# Nanobody mutants on a winged surface of an Oceanicaulis transcriptional regulator

The nanobody covers a patch of the target, a transcriptional regulator from Oceanicaulis, where an exposed strand and its flanking loop meet helix ends and the face of a neighboring sheet. Everything here is computed: a model supplies both the structures and the verdicts, and no assay has tested them.

Target sequence: MTQPAEAFRHPDRLKLCAFLSPLEEADFQSLKDFVGVSDALMSKHLKALESLGLVKTEKRKHEGRQRTWVSLTREGRAALTDHINHLKSLIDMAGS

Starting nanobody sequence: QVQLQESGGGLVQAGGSLRLSCAASGSVSSIRIMGWYRQAPGKLRELVAAIKRDGTLFYADSVKGRFTISRDNAKNTVYLQMNSLKAEDTAVYYCNAFVVIRRRATTYWGQGTQVTVSS

Here is the predicted structure of the unmutated complex.
Amino acid sequence: MTQPAEAFRHPDRLKLCAFLSPLEEADFQSLKDFVGVSDALMSKHLKALESLGLVKTEKRKHEGRQRTWVSLTREGRAALTDHINHLKSLIDMAGS
Amino acid sequence: QVQLQESGGGLVQAGGSLRLSCAASGSVSSIRIMGWYRQAPGKLRELVAAIKRDGTLFYADSVKGRFTISRDNAKNTVYLQMNSLKAEDTAVYYCNAFVVIRRRATTYWGQGTQVTVSS
């Protein structure tokens, strides 16, 4: 099991990566509200994912307000896709 | 690019009712979810009720059966009908809009409206 696949065993981290998958980016508040955790816990999740190269964060102004933007990296998208395909293969084996 | 304006807060006795309104303007066609959060002093902001573009509804367990969220699409306005109010419903109520534009997701918040329930 690779280090990126280990991150997806945490439900909140998988959930936030899944949320980001159809998007180029989302602001911190949107992710926090979706996952339903405190600022501190969201920051801990993002640091863990960022240290694995799966997400990146960037502070930028948007409509006059400073926002923290979060996106999946190319590596993060690939790792998530691999994880989802693995789950699909397990499901296919169970239904055969 | 979305502005939210709440109204309808105030002081009400326990057992009473209030109706909150949140009017959205700007890029309203990009709104995917509108809803209400509340925050009491010293507590985390919590989701109270939400309505998705497809009409799907969500309610926090603490308000089920007492609060009703609804939408007037012609006015781009979401309402929260709050019945059987309790002291624990005292909070600042914030309107929230979840927006996606060009695959960028963000949220917009209103300024908040105070609801105070007296015993």
């Amino acid at each position: 099991m690779t280090q990126p696949a280990e991150a997806f065993r945490h439900p909140d981290r998988l959930k936030l990566c899944a949320f980001l998958s159809p998007l180029e980016e989302a602001d911190f508040q949107s992710l926090k509200d979706f996952v339903g955790v405190s600022d501190a816990l969201m920051s801990k999740h993002l640091k863990a994912l960022e240290s694995l190269g799966l997400v990146k964060t960037e502070k930028r102004k948007h409509e006059g307000r400073q926002r923290t933007w979060v996106s999946l990296t190319r590596e993060g998208r690939a790792a998530l896709t691999d994880h989802i395909n693995h789950l699909k293969s397990l499901i296919d084996m169970a239904g055969s | 690019q979305v502005q939210l304006q709440e109204s309808g807060g105030g002081l009400v006795q326990a057992g009473g009712s209030l109706r909150l309104s949140c009017a959205a303007s700007g890029s309203v066609s990009s709104i995917r979810i509108m809803g209400w959060y509340r925050q009491a002093p010293g507590k985390l902001r919590e989701l109270v009720a939400a309505i998705k573009r497809d009409g799907t509804l969500f309610y926090a367990d603490s308000v089920k059966g007492r609060f009703t969220i609804s939408r007037d699409n012609a006015k781009n306005t979401v309402y929260l009908q709050m019945n059987s109010l309790k002291a624990e419903d005292t909070a600042v109520y914030y309107c929230n809009a979840f927006v996606v534009i060009r695959r960028r997701a963000t949220t917009y918040w209103g300024q908040g409206t105070q609801v105070t329930v007296s015993s």

Numbering runs sequentially along each chain, so it differs from the usual antibody schemes. On the target, the patch includes the loop and strand from L23 to D27, the helix residues F19, Q29, S30 and D33, and the sheet residues R60, R67 and W69, with E63 in a nearby loop. It mixes acids, bases and exposed rings.

The binder reaches it mostly with CDR3. R103 and A105 pair backbone to backbone with the target's E24, E25 and D27, so this loop lies along the strand like an extra one. The starting nanobody is the first baseline.

## R104S + Y108S

Both swaps are in CDR3. In the baseline, R104 forms a salt bridge with the target's E25 and lies against W69, with R60's like charge nearby. Y108 hydrogen-bonds to E63 and rests against it.

This is the R104S + Y108S variant, and its predicted binding is weaker than the baseline's. The model settles on no reliable placement for the mutant, so its new contacts can't be read. Serine is short and uncharged, so losing the salt bridge and the tyrosine's contacts probably both matter, but the pair can't be split.

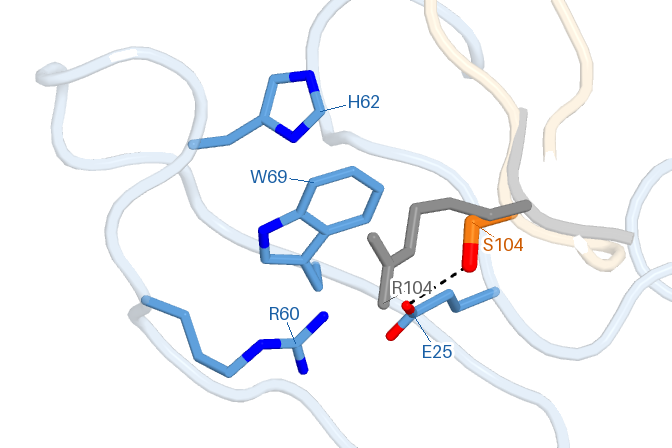
Close-up of R104S, with the old side chain gray, the new one orange, and the target's E25, R60, H62 and W69 blue. Throughout, dashed lines are the polar contacts of just the one model drawn; some don't hold up in repeat predictions, and the text doesn't count them.

## R103Y + Y108P

The baseline is unchanged. R103 touches the target's L23 and E24, pairs with E24 through its backbone and adds a salt bridge to it, though R77 brings a like charge close. Y108 is again the residue on E63.

R103Y + Y108P is likely a setback, by the model's reckoning. No dependable pose emerges. Tyrosine can't replace arginine's charge beside E24, and proline lacks the tyrosine's hydroxyl and ring; either loss could contribute.

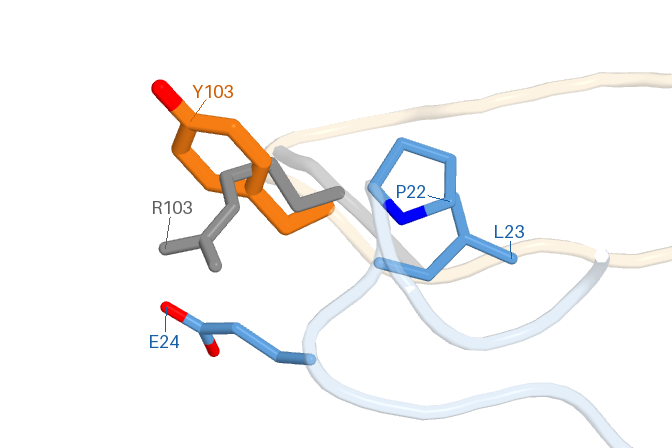
Close-up of R103Y beside the target's P22, L23 and E24.

## Y108G

This mutant changes Y108 alone, still on the starting nanobody, and so tests the contact with the target's E63 by itself.

Y108G is predicted to leave the binder's hold on the target looser than the baseline's. The contacts are too uncertain to list, but glycine has no side chain to offer E63, which is the simplest explanation.

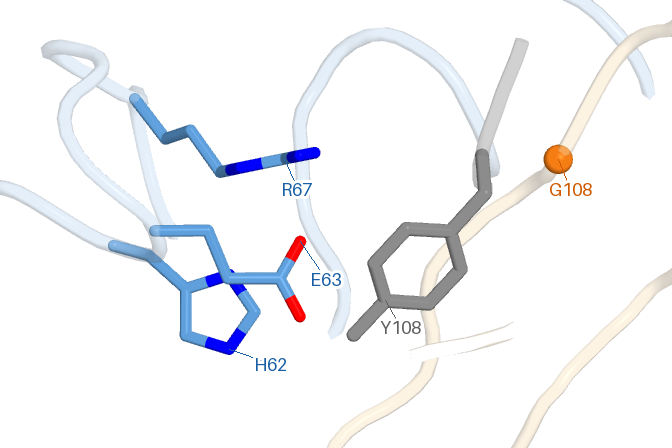
Close-up of Y108G beside the target's H62, E63 and R67.

## A105V + Y108N

A105 sits mid-loop, against the target's L23 and A26, while its backbone pairs with E25 and D27. Y108 keeps its place on E63. The baseline is still the starting nanobody.

Applied to it, A105V + Y108N is predicted to disfavor binding. The interface isn't resolved well enough to compare contacts. Valine may be bulky for a spot held by alanine, and asparagine lacks the tyrosine's ring, but the two effects stay entangled.

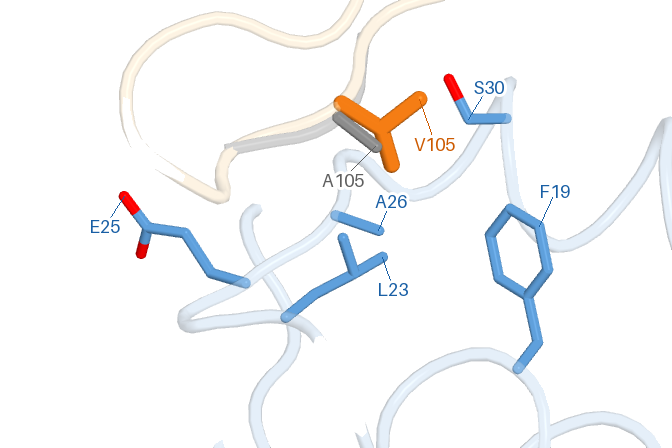
Close-up of A105V beside the target's F19, L23, E25, A26 and S30.

## R104F

Here R104 changes alone, from a positive side chain bridging to the target's E25 and touching W69 to a neutral aromatic one.

With R104F in place, the target is predicted to be engaged worse than by the baseline. The model gives no trustworthy pose. Phenylalanine could in principle suit W69, but it can't answer E25's negative charge, and that is the likely cost.

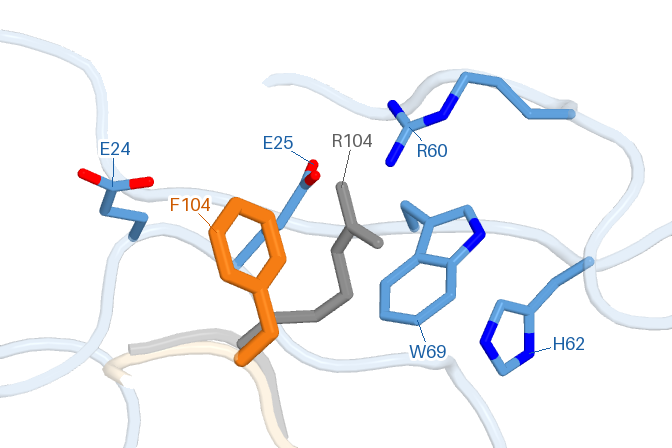
Close-up of R104F beside the target's E24, E25, R60, H62 and W69.

## R104L

The same arginine, with the same salt bridge to E25 and contact with W69, now becomes leucine: greasy like phenylalanine, but without the ring.

In terms of predicted binding, R104L is a step backward from the baseline. Its contacts remain unresolved. As with R104F, the likely problem is an uncharged side chain facing an acid.

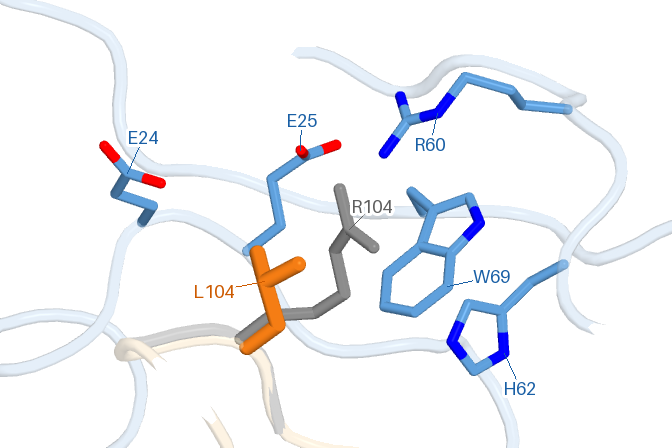
Close-up of R104L beside the target's E24, E25, R60, H62 and W69.

## T106R

T106 hydrogen-bonds to the target's D27 and R67 and lies against W69. The swap puts a long, positive side chain there, again on the starting nanobody.

The T106R mutant's predicted binding is weaker than the baseline's. No firm pose shows where the arginine goes. A likely reason is that a bulky positive charge sits poorly near R67, even with D27 close by.

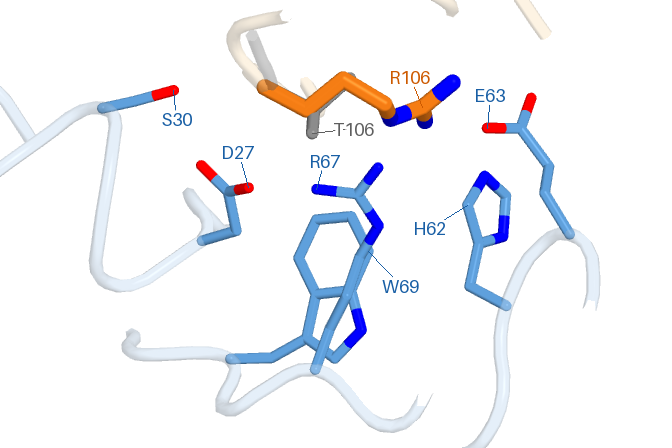
Close-up of T106R beside the target's D27, S30, H62, E63, R67 and W69.

## R103P + Y108F

R103 again starts with its salt bridge and backbone pairing to the target's E24, and Y108 with its hydrogen bond to E63. Phenylalanine keeps the ring at 108 but drops the hydroxyl.

R103P + Y108F is likely a large setback, as predicted. The mutant's contacts can't be trusted. Proline has no backbone N–H to give and no charge, so it probably disturbs the pairing with E24; how much the lost hydroxyl adds is unknown.

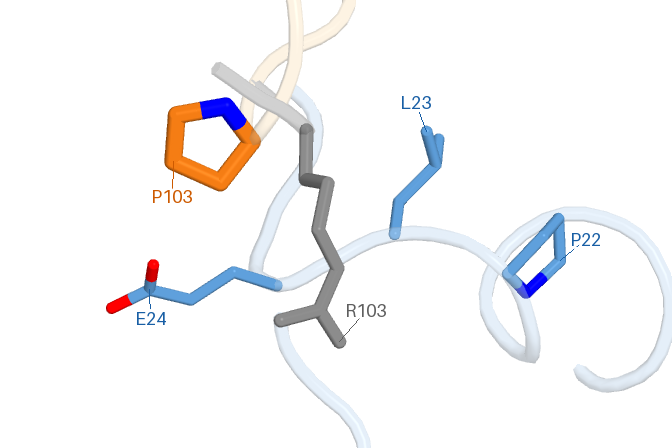
Close-up of R103P beside the target's P22, L23 and E24.

## F98L + R104K

F98, near the start of CDR3, rests on the target's F19 and S30. R104 holds its salt bridge to E25 and its contact with W69. Both swaps are conservative: one greasy side chain for another, one positive charge for another.

F98L + R104K is predicted to leave the hold on the target tighter than the baseline's, and both swaps are carried forward. L98 still covers F19 and S30. K104 keeps the salt bridge to E25 but gives up W69. Elsewhere, the binder's N96 gains a hydrogen bond to D33, while T107 loses its contacts with S30. Keeping the charge at 104 fits the gain, but neither swap can claim it alone.

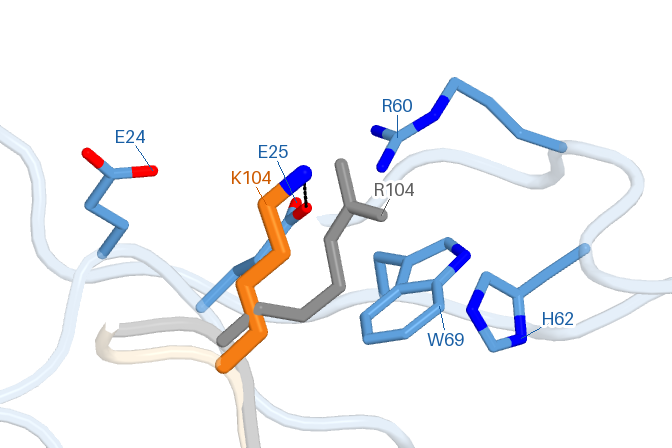
Close-up of R104K beside the target's E24, E25, R60, H62 and W69.

## V100S + K104R

The baseline now carries L98 and K104. V100 makes only fleeting contact with the target's L23, and K104 is bridged to E25. This mutant returns arginine to 104 and puts a small polar residue at 100.

Applied to the baseline, V100S + K104R is predicted to disfavor binding strongly. The pose is unreliable. Arginine keeps the charge that E25 wants, so the contacts don't explain so large a drop.

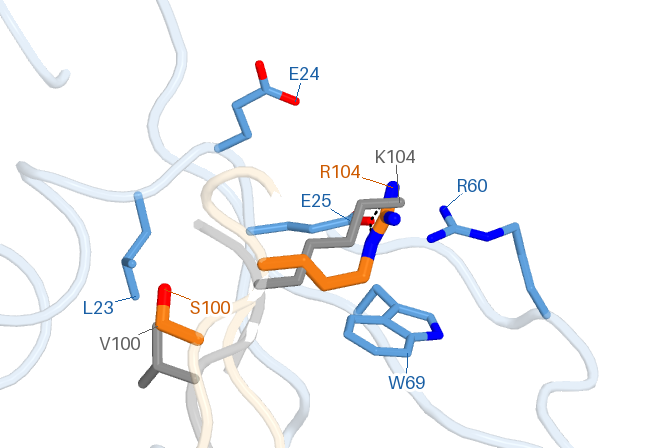
Close-up of K104R and V100S beside the target's L23, E24, E25, R60 and W69.

## R103K + A105L

In this baseline, R103 touches the target's L23 and E24, bridges to E24 and also hydrogen-bonds to the backbone of P22. A105 lies against F19 and A26, its backbone paired with E25 and D27.

With R103K + A105L in place, the target is predicted to be engaged far worse than by the baseline. This time the contacts are readable. K103 keeps the backbone pairing but loses the salt bridge and the bond to P22. L105 stays paired and adds contact with S30, yet L98 no longer touches F19. The larger leucine may crowd its neighbor out, though the two swaps aren't separated.

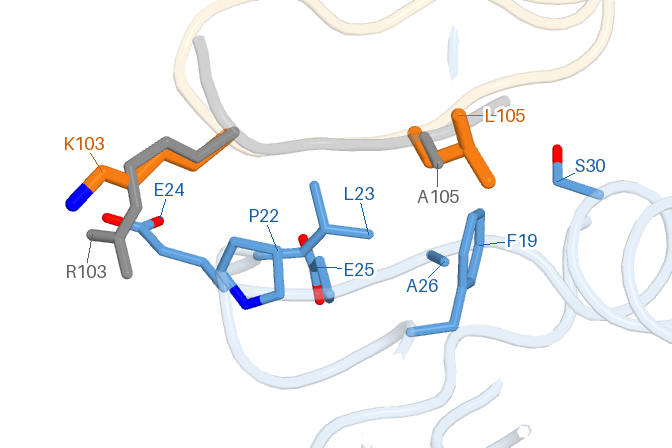
Close-up of A105L and R103K beside the target's F19, P22, L23, E24, E25, A26 and S30.

## F58R

F58, in CDR2, has no lasting contact with the target. The swap trades its ring for a long, positive side chain.

In terms of predicted binding, F58R is a large improvement over the baseline, and it is carried forward. R58 hydrogen-bonds to the backbone of the target's D33 and lies against G36, despite K15's like charge nearby. T107 also gains hydrogen bonds to D27 and S30. An idle position now does work, which likely explains much of the gain.

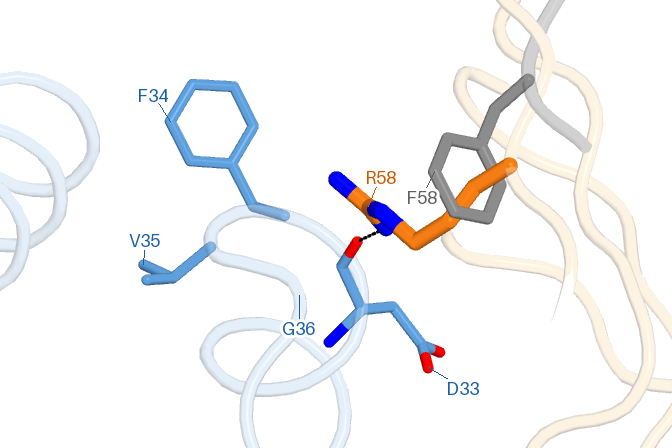
Close-up of F58R beside the target's D33, F34, V35 and G36.

## R58K + T107Y

The baseline now has R58, bonded to D33's backbone, and T107, which hydrogen-bonds to the target's D27, S30 and R67 and touches Q29.

The R58K + T107Y mutant's predicted binding is much weaker than the baseline's. K58 loses the bond to D33 and only grazes G36. Y107 touches D27 and Q29 but keeps just one hydrogen bond, from its backbone to R67. Both swaps shed polar contacts, so the blame is probably shared.

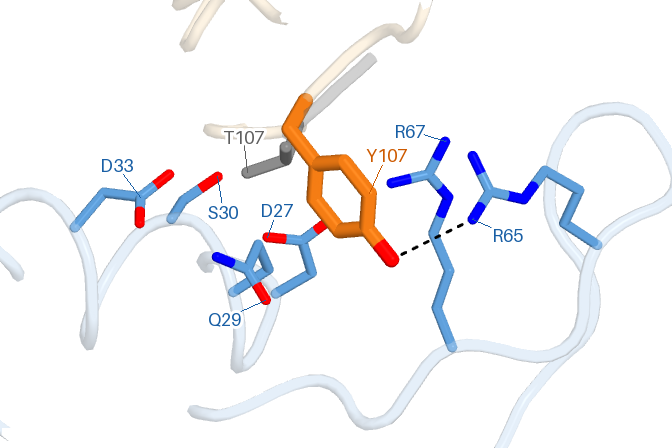
Close-up of T107Y beside the target's D27, Q29, S30, D33, R65 and R67.

## R58H

This mutant changes only R58, the residue reaching the target's D33 backbone and G36.

R58H is likely a setback, on the model's prediction. H58 finds no stable contact, and T107 loses hydrogen bonds to D27 and S30. I33 and R103 pick up contacts with F34 and P22, but apparently not enough to compensate. Histidine is shorter than arginine, and probably falls short.

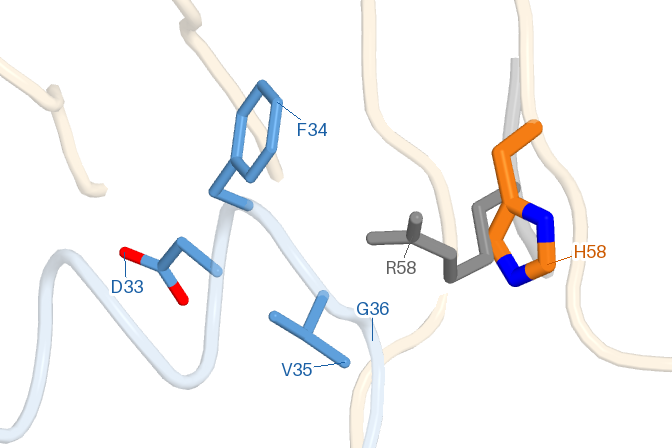
Close-up of R58H beside the target's D33, F34, V35 and G36.

## K104R

K104 is bridged to the target's E25, with R60's like charge close by. The swap restores arginine, this time alone.

K104R is predicted to leave the hold on the target about as it was, so the baseline stays. R104 keeps the salt bridge and regains W69, while T106 and T107 lose backbone bonds to S30. Either positive side chain seems to satisfy E25.

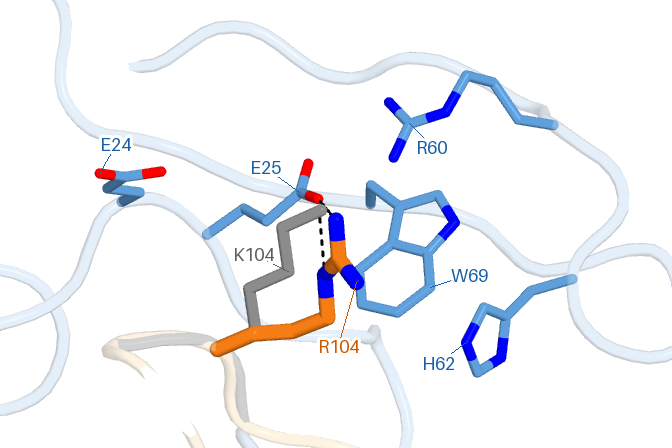
Close-up of K104R beside the target's E24, E25, R60, H62 and W69.

## T106V

In this baseline, T106 bonds to the target's S30 through its backbone and lies against R67 and W69. Valine has a similar size and shape but no hydroxyl.

Applied to the baseline, T106V is predicted to favor binding, and it is carried forward. V106 keeps the backbone bond to S30 and the contact with W69, and trades R67 for H62. A nonpolar side chain probably suits the tryptophan's face.

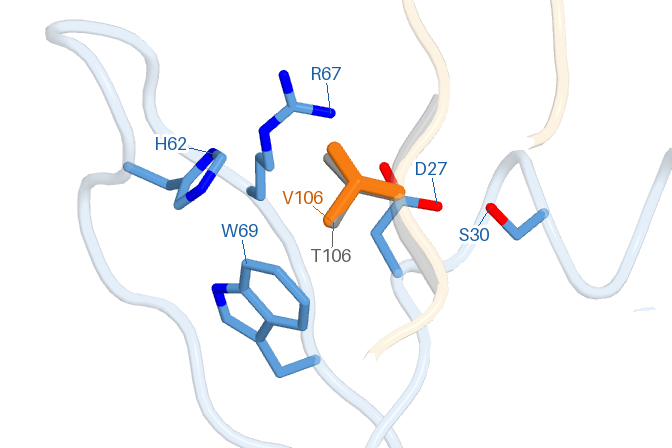
Close-up of T106V beside the target's D27, S30, H62, R67 and W69.

## K52R + R103K

K52, in CDR2, hydrogen-bonds to the backbone of the target's F34, near K15's like charge. R103 bonds to P22's backbone and pairs with E24. Both swaps preserve positive charge.

With K52R + R103K in place, the target is predicted to be engaged about as well as by the baseline, which therefore stands. R52 keeps its bond and adds contact with F34; K103 keeps its pairing but loses P22. The small gain and loss may cancel.

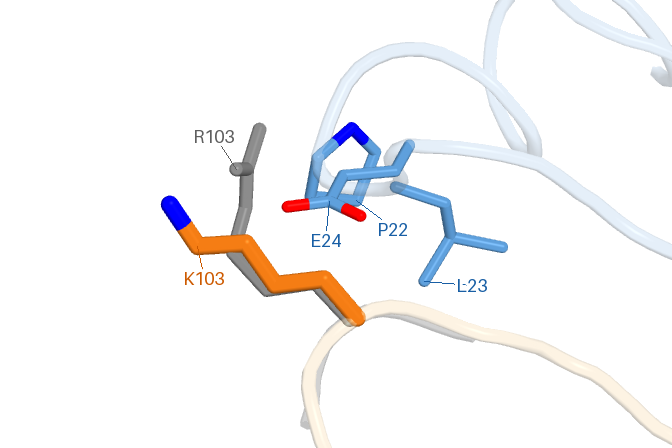
Close-up of R103K beside the target's P22, L23 and E24.

## The best design

The best design is the T106V mutant, which carries F98L, R104K, F58R and T106V. Its predicted binding is far stronger than that of the starting nanobody.

Final nanobody sequence: QVQLQESGGGLVQAGGSLRLSCAASGSVSSIRIMGWYRQAPGKLRELVAAIKRDGTLRYADSVKGRFTISRDNAKNTVYLQMNSLKAEDTAVYYCNALVVIRRKAVTYWGQGTQVTVSS

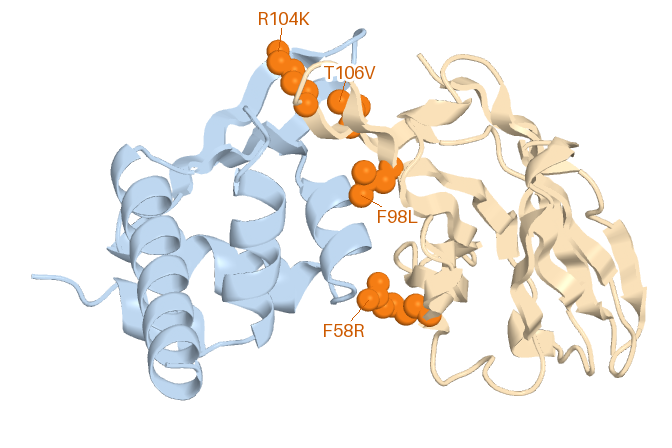
The whole final complex, with the target pale blue, the binder pale orange, and the side chains that differ from the start shown as orange spheres.

## What this target wants from a binder

The predictions favor a CDR3 that runs along the target's E24–D27 strand, with side chains matched to what each one faces.

Position 104 wants a positive charge for E25: lysine and arginine come out even, while phenylalanine and leucine each fall short alone. Position 103 accepts arginine or lysine beside E24; tyrosine and proline fail there, but only alongside changes at 108. Position 105 seems to want to stay small. Valine and leucine appear only in losing pairs, though leucine's partner, R103K, is harmless in another pair.

Position 106 favors valine against W69 and disfavors arginine. Tyrosine at 108 is worth keeping for E63: glycine alone weakens the prediction, and no tested replacement does better. Threonine at 107 makes many hydrogen bonds, and its one replacement, tyrosine, fails alongside R58K.

In CDR2, arginine at 58 is the clearest single gain. Histidine loses its contacts, as does lysine, though lysine is tested only with T107Y. Leucine at 98 suits F19, but its share of the gain with R104K is unproven. V100 deserves caution: V100S fails badly beside K104R, a swap that is neutral alone in a later baseline.

What to avoid, then, is an uncharged side chain facing E25, bulk at 105, extra positive charge at 106, and the loss of the tyrosine at 108.